The site on this PAC2 family protein posed a mixed chemical problem. Aromatic side chains and exposed loop backbone lay among acidic and basic groups, so a binder had to cover greasy surface while accommodating charges of both signs. Nothing was tested at the bench: all structures and effects on binding here were computed.

Target sequence: MELRFLNKPEMSKPRMLVGLPGMGMVARTTINYFMEFLEPELFADIPMPYLSPSIAFFEKGLVVPIDREISPFKFYYSQKENIILFSGDIQFGYVSKDNELALKILEAAELCGVDIIYTVIATHVQKYVEEPEVFGVATSPELLRFLGSRGVKIADGSLKISGVNGLVIEYALRKGINGIALLSETAFPEALDIKACHAGIKKVSGLLGIDIDLSRIETEAKRFDEGFKKYLKDIQEKKRKEEDLGYIG

Starting binder, an 88-residue miniprotein: SEEARRVRELMQKLYELLIEYGEVTPEAKAIIKQLKNVGDEYSLEIVLTPDDDGDPERQDIAVVIKNKDGKIVSFIYRNVARVEEDLN

In silico complex, binder last:
């Protein structure tokens, strides 16, 4: 992997927010929400040319060349908020590449003089939670006290965070960079959980001191809530009717 | 698991398409077909119900993924243009 700088913005101890796909899509959705709000400028990437599609196109007997430049890992900077947003389109899901990517993100953080790295991810809970809790982990006891002073509960006991969204926090510690991961509760680990995303975005924006407009995601979270409750009610009523009729057949 | 990763990818793409277009496009239908065939660890259920405001050209769609134990592990709920065909 090779880090490529496209621009060199003037930065003084910027914060960094990292998001790649994962459980409940919380990390990726958080980064996308900040991207829409801040409209930051692209300044660096990590190109992956070997990820181009394993397919060739032909039309009327002729080769139709396609774009083979693939750049799934991008760094954006917002001067107004002095924050770097790292947006990842994929995770590899195997140790050699996930670790290499995390180290490359930290290389960029070091070169830019990053003061602190944030990630926002999910933690799985068994029951649907109307108001998801957000827990915190950090690279130092001082940051745990900061989280507590801001009303963030500290994650209890032993915890594993799989993938790059967690690895960047460990590598931040190893390089003497501050790190915080926030974990939003989700009952829907296998897809987008807009309720968990809303909880995470609200908490991290508060920690960052960025007054982000939450109205759109609040509306979406409310629609999700109402739709899920309606679905459960309809299923319960259908099941009751089947029980009243089914053992006659 | 590989099936779990695939379900997450397909559900995310489906959600984005439903938001962007407000209808079940040919691409969305292709994703629904892929979800039906992802493997044996998950089941797909699609529920279409009348629009809450009574618009005959609109419907609510619920896309539900359950694991082997019948627990809902993924859920989409959107208002979309009326669908003429059975998506199940």
């Amino acid at each position: 992997m090779e880090l490529r700088f496209l621009n060199k913005p003037e930065m003084s101890k910027p914060r960094m927010l990292v998001g790649l796909p994962g459980m409940g899509m919380v990390a990726r959705t958080t980064i996308n929400y900040f991207m829409e709000f801040l409209e930051p400028e692209l300044f660096a990437d990590i190109p992956m040319p070997y990820l181009s599609p394993s397919i060739a196109f032909f039309e009327k007997g002729l080769v139709v060349p396609i774009d083979r430049e693939i750049s799934p890992f991008k760094f954006y900077y917002s001067q107004k908020e002095n924050i770097i947003l790292f947006s990842g389109d994929i995770q590899f899901g195997y140790v050699s590449k996930d670790n290499e990517l995390a180290l490359k993100i930290l290389e960029a953080a070091e070169l830019c003089g990053v003061d602190i790295i944030y990630t926002v991810i999910a933690t799985h809970v068994q029951k649907y939670v109307e108001e998801p809790e957000v827990f915190g982990v950090a690279t130092s006891p001082e940051l745990l006290r900061f989280l507590g002073s801001r009303g963030v509960k500290i994650a209890d006991g032993s915890l594993k965070i799989s993938g790059v969204n967690g690895l960047v926090i460990e590598y931040a510690l190893r390089k003497g960079i501050n790190g915080i991961a926030l974990l939003s509760e989700t009952a829907f680990p296998e897809a987008l959980d807009i309720k968990a995303c809303h909880a995470g975005i609200k908490k991290v924006s508060g920690l960052l001191g960025i007054d982000i407009d939450l109205s759109r995601i609040e509306t979406e979270a409310k629609r999700f809530d109402e739709g899920f409750k309606k679905y459960l009610k309809d299923i319960q009523e259908k099941k009751r009717k089947e029980e009243d009729l089914g053992y006659i057949g | 698991s590989e099936e779990a990763r695939r379900v997450r990818e397909l559900m995310q793409k489906l959600y984005e398409l439903l938001i962007e277009y407000g209808e079940v496009t040919p691409e969305a239908k292709a994703i629904i077909k892929q979800l039906k065939n992802v493997g044996d660890e998950y089941s797909l259920e699609i529920v279409l119900t009348p629009d809450d405001d009574g618009d005959p050209e609109r419907q609510d769609i619920a896309v539900v993924i359950k694991n082997k134990d019948g627990k809902i592990v993924s859920f989409i709920y959107r208002n979309v243009a009326r669908v003429e065909e059975d998506l199940n």

All substitutions were in the binder, and each step was compared with the baseline, the best design up to that point.

## Step 1: K66D and K71Q

Binder K66, on strand 2, grazed target Y231, while loop residue K71 lay against target Q126 and hydrogen-bonded to it, backbone included. Predicted affinity held about level, and the baseline stayed. D66 made no lasting contact and Q71 kept a hydrogen bond to Q126, suggesting that neither lysine was essential.

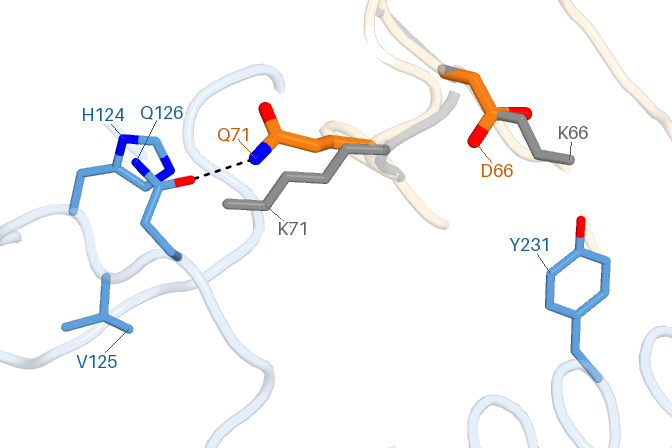
K71Q and K66D near target Q126 and Y231, with old side chains gray, new ones orange and target residues blue. The close-ups each come from a single predicted structure, whose polar contacts are dashed; some don't hold up in repeat predictions, and the text doesn't count them.

## Step 2: S74G and Y77P

On binder strand 3, S74 brushed target F188, E190 and A191, and Y77 rested on target G227 and hydrogen-bonded to K230. The variant ranked better and became the baseline. G74 remained peripheral, while P77 covered target F224 and G227. Binder R8 and Y42 gained hydrogen bonds to the target's P189 backbone and E190 respectively, though polar links to K230 and Y231 disappeared. The binder may have settled closer to the E190 loop.

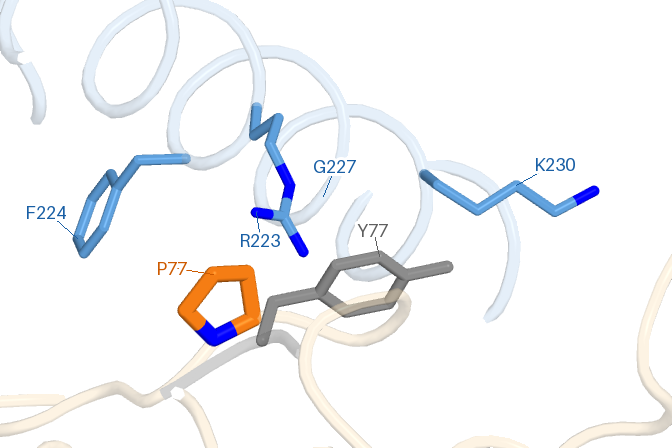
Y77P beside target F224, G227 and K230.

## Step 3: Y15R and D52R

Binder Y15, on helix 1, lay against target L192 and hydrogen-bonded to E220; loop residue D52 had no consistent partner in this baseline. Computed binding went down sharply. R15 still touched L192 but lost the hydrogen bond, R52 found no partner, and binder R8 and Q12 lost contacts. Added positive charge may have been unwelcome near target R223 and K230.

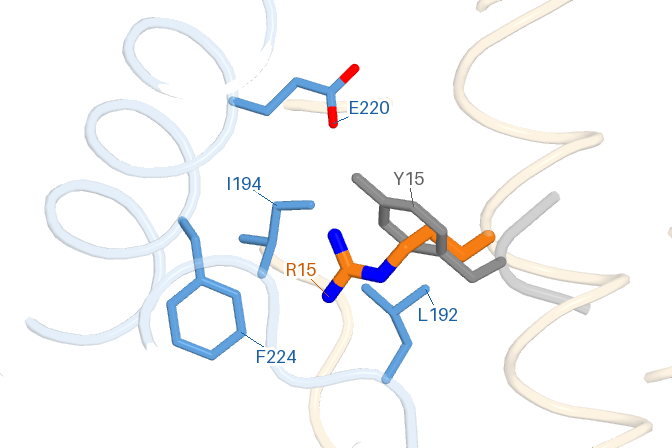
Y15R near target L192 and E220.

## Step 4: A4K and I72W

Binder A4, on helix 1, just reached target E190, and loop residue I72 nestled against target F188 and Y231. The pair was expected to hurt badly, and no reliable pose emerged. Tryptophan may have been too bulky between those rings, although the lysine could also have been responsible.

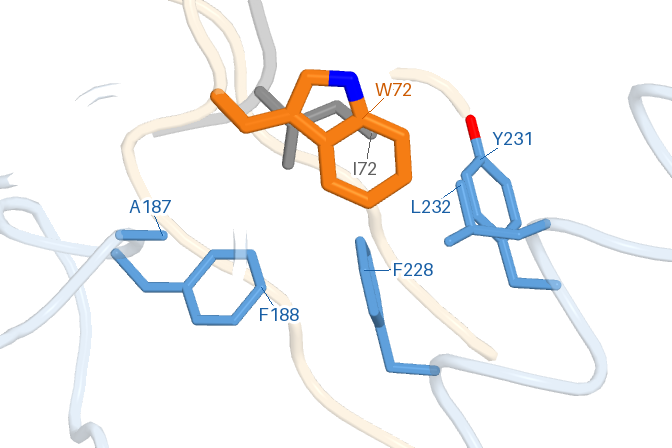
I72W laid onto the baseline pose, near target F188, F228 and Y231.

## Step 5: Q12H, Y15R and D52R

Binder Q12, on helix 1, touched target M25; Y15 met target L192 and E220, and D52 was unengaged. Predicted affinity fell steeply, and the binder could not be placed with confidence. The arginines had done similar damage in step 3, so this said little about histidine.

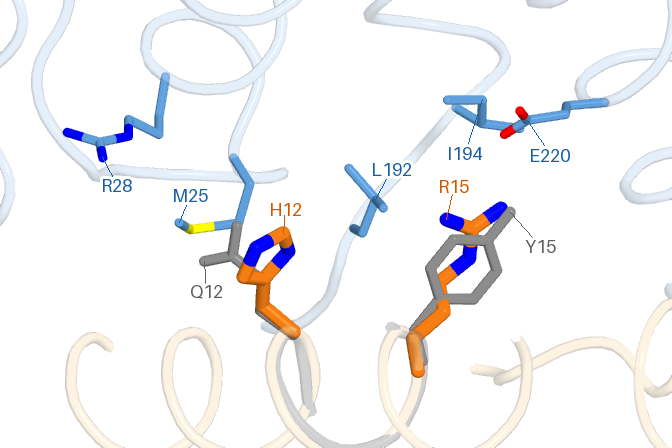
Y15R and Q12H laid onto the baseline pose, near target M25, L192 and E220.

## Step 6: Y42H and V64Q

Binder Y42, on strand 1, leaned on and hydrogen-bonded to target E190, while V64, on strand 2, contacted target Y231. This design ranked far worse, with no dependable pose. Histidine might have fallen short of E190, or polar glutamine might have suited the tyrosine ring poorly.

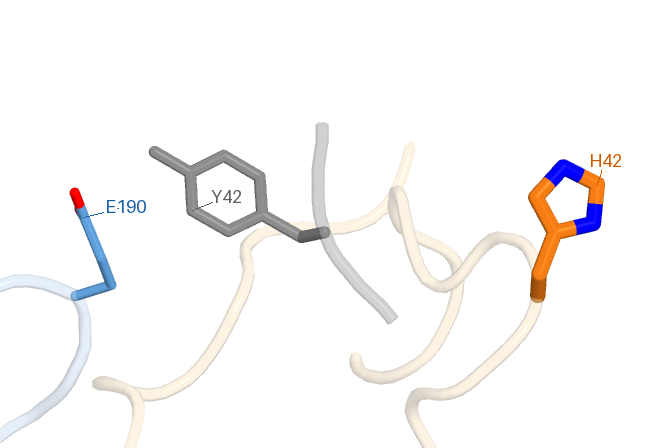
Y42H laid onto the baseline pose, beside target E190.

## Step 7: R8Q, G74A and F75K

Binder R8, on helix 1, formed a salt bridge with target E190 and contacted G22 and the P189 backbone. G74 skimmed the target loop, and F75 sat among target F188, F224, G227, F228 and Y231. Computed binding dropped heavily, leaving the pose uncertain. Burying lysine among aromatic rings was a plausible cause, as was losing the arginine.

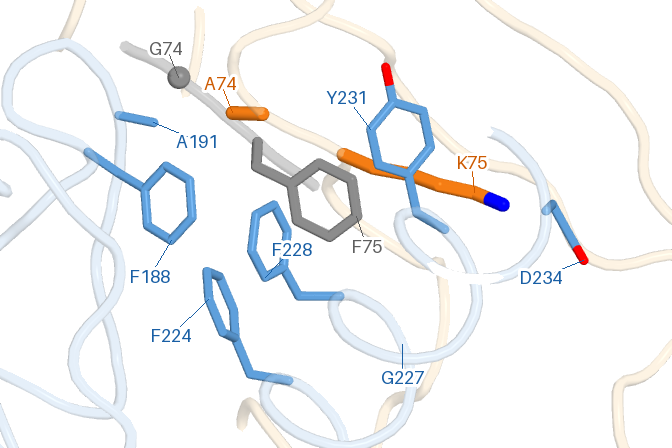
F75K and G74A laid onto the baseline pose, near target F188, F224, F228 and Y231.

## Step 8: Q12H and P77Y

Binder Q12 touched target M25, and P77 covered target F224 and G227. Predicted affinity rose, and both substitutions were carried forward. H12 kept the M25 contact and the restored Y77 lay on G227, where the absence of a side chain left room for a ring. Binder E45 and D60 regained their links to target Y231 and K230. Proline was evidently dispensable, and tyrosine may have supported the strand better.

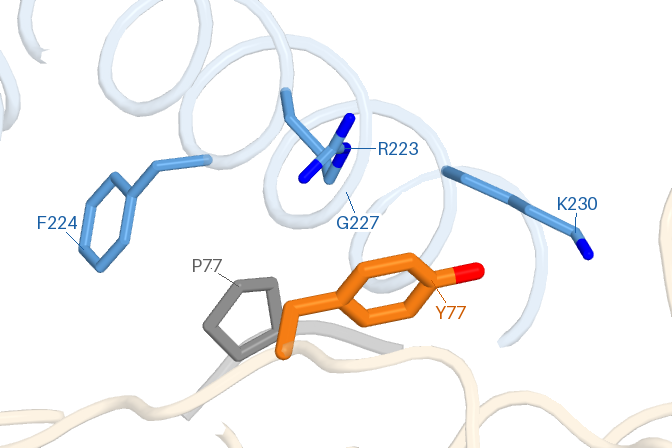
P77Y beside target F224, G227 and K230.

## Step 9: Y15E, Y42R and T49E

Binder Y15 now contacted only target L192, Y42 hydrogen-bonded to target E190, and T49, on strand 1, hardly reached target K230 and D234. The combination was expected to help and became the baseline. R42 formed a salt bridge with E190, while binder R8 lost its own. E49 paired with K230 despite the nearby negative D234, and E15 lightly touched L192 and R223. Better charge matching probably contributed, but no single substitution could be credited.

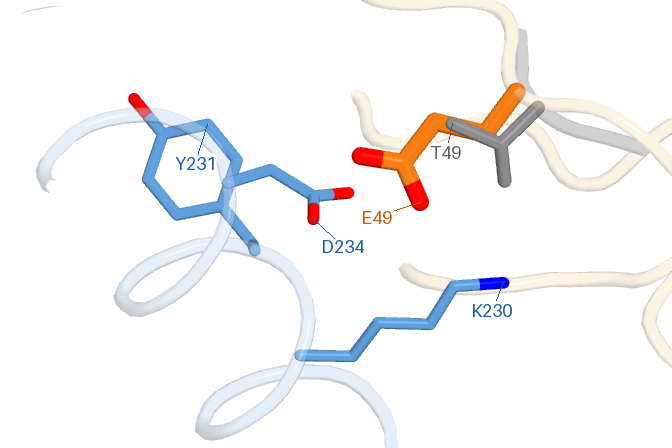
T49E near target K230 and D234.

## Step 10: V7I and R78E

Binder V7, on helix 1, rested on target E190. R78, on strand 3, formed a salt bridge with target E220 while lying against the like-charged R223. Computed binding went down. I7 scarcely touched E190, and E78 paired with R223 instead of E220. Relieving an apparent repulsion may not have repaid the lost contacts.

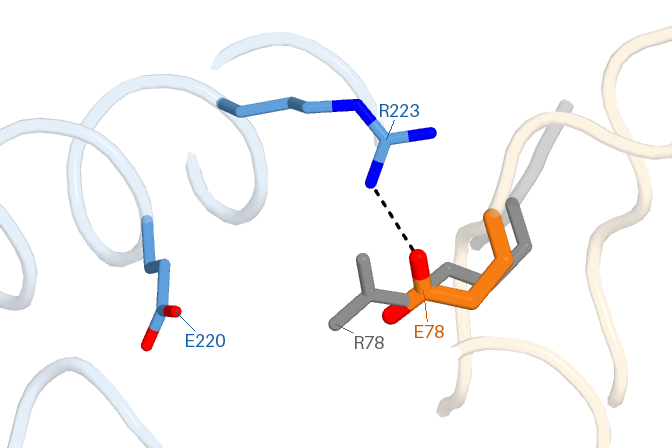
R78E between target E220 and R223.

## Step 11: R42Y and R78A

Binder R42 and R78 held salt bridges to target E190 and E220, respectively. Replacing both made predicted affinity fall a long way. Y42 hydrogen-bonded to E190 and binder R8 recovered its salt bridge there, but A78 contacted nothing steadily, and binder Y77 lost its backbone hydrogen bond to target R223. The uncompensated losses around position 78 seemed the likelier cause.

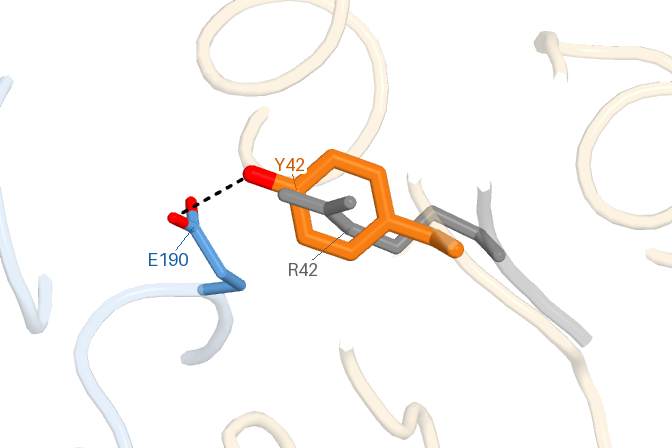
R42Y beside target E190.

## Step 12: Y21H, I72V and G74N

Binder Y21, on helix 1, had no stable target contact; I72 touched target F188, F228 and Y231, and G74 skirted target A191. The result ranked worse. H21 stayed unengaged, and the shorter V72 lost Y231. N74 settled on A191 while binder M11 lost that contact, so asparagine may have crowded helix 1.

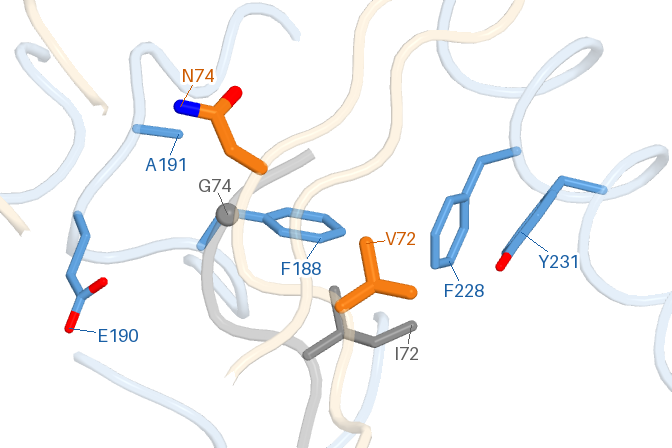
I72V and G74N near target F188, A191, F228 and Y231.

## Step 13: R5S and E15R

Binder R5, on helix 1, had no regular target partner, and E15 lay at the edge of target L192 and R223. These substitutions were expected to hurt severely and gave no trustworthy pose. Every variant with R15 had fared badly, consistent with repulsion from R223, though that substitution never appeared alone.

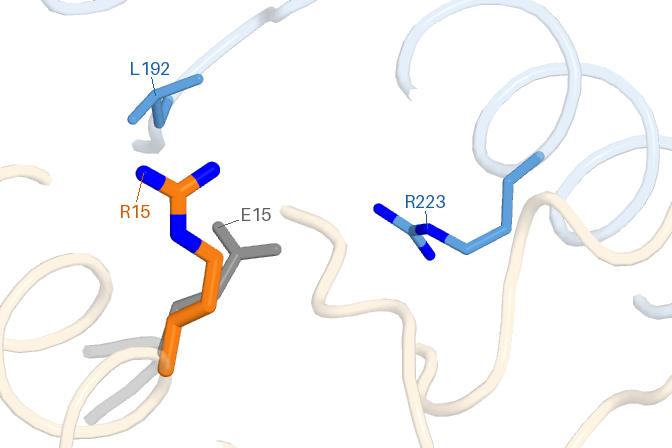
E15R laid onto the baseline pose, near target L192 and R223.

## Step 14: M11L and H12F

On binder helix 1, M11 contacted target A191 and H12 contacted target M25. Predicted affinity fell. L11 and F12 preserved those contacts, and F12 also reached target L192, so the contacts did not explain the decline.

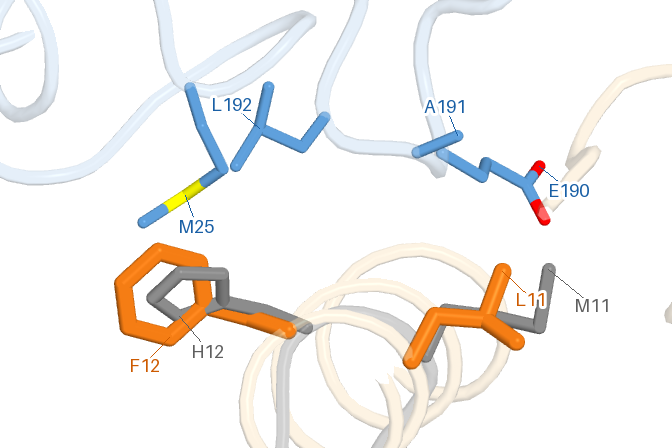
H12F and M11L near target M25, A191 and L192.

## Step 15: I19K, R42Y and R78A

Binder I19, on helix 1, made no persistent target contact, whereas R42 and R78 paired with target E190 and E220. Computed binding went down, though less than in step 11. Y42 again hydrogen-bonded to E190, and A78 again lost its partners. K19 stayed off the target, leaving the milder decline unexplained.

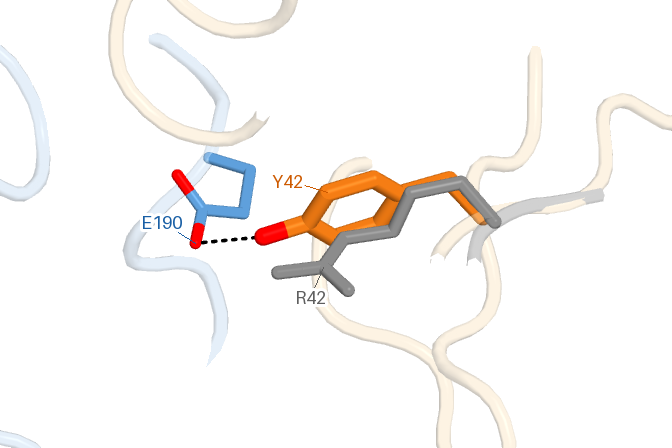
R42Y next to target E190.

## Step 16: R5H and F75L

Binder R5 lacked a steady partner, while F75 filled the patch formed by target F188, F224, G227, F228 and Y231. The variant ranked far worse. H5 remained unengaged, L75 lost G227 and Y231, and binder I72 lost F228. Leucine, though hydrophobic, was probably too small to replace the flat ring.

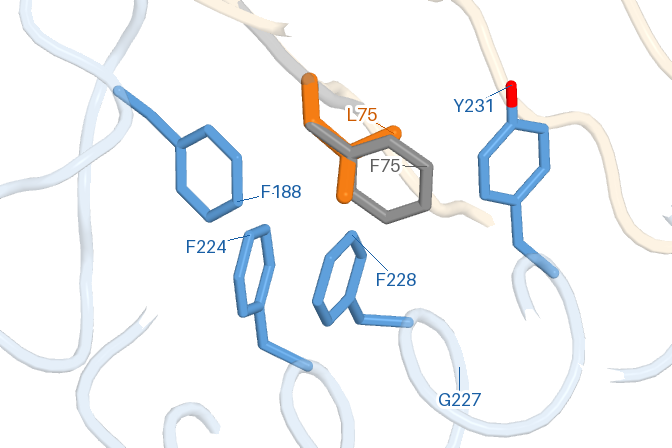
F75L among target F188, F224, G227, F228 and Y231.

## What the target wanted

The best design came from step 9. It carried Q12H, Y15E, Y42R, T49E and S74G, and ranked far better than the start, with a confidently predicted interface.

Final binder: SEEARRVRELMHKLEELLIEYGEVTPEAKAIIKQLKNVGDERSLEIVLEPDDDGDPERQDIAVVIKNKDGKIVGFIYRNVARVEEDLN

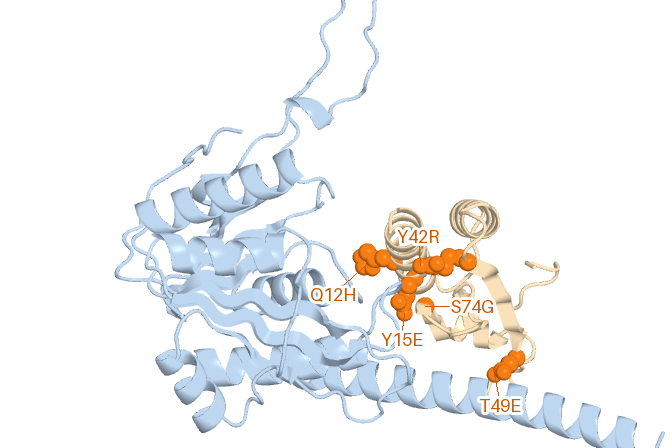
The final complex, with the target pale blue, the binder pale orange and side chains that differ from the start as orange spheres.

The predictions favored an aromatic ring at binder position 75 and a medium-sized branched side chain at 72 to fill the target's aromatic patch, with binder V47 and V64 against target Y231. At the target's loops, they favored a backbone hydrogen bond from binder V73 to E190, glycine at 74, and R8, M11 and H12 against G22, A191 and M25.

Around that core, the preferred design matched charges locally: binder R42 with target E190, R78 with E220, and the acidic E49, D52 and D60 with K230. Since substitutions came in groups, individual preferences remained inferences. The predictions argued against arginine at binder position 15, lysine or leucine at 75, a larger or smaller residue at 72, and giving up the arginine at 78.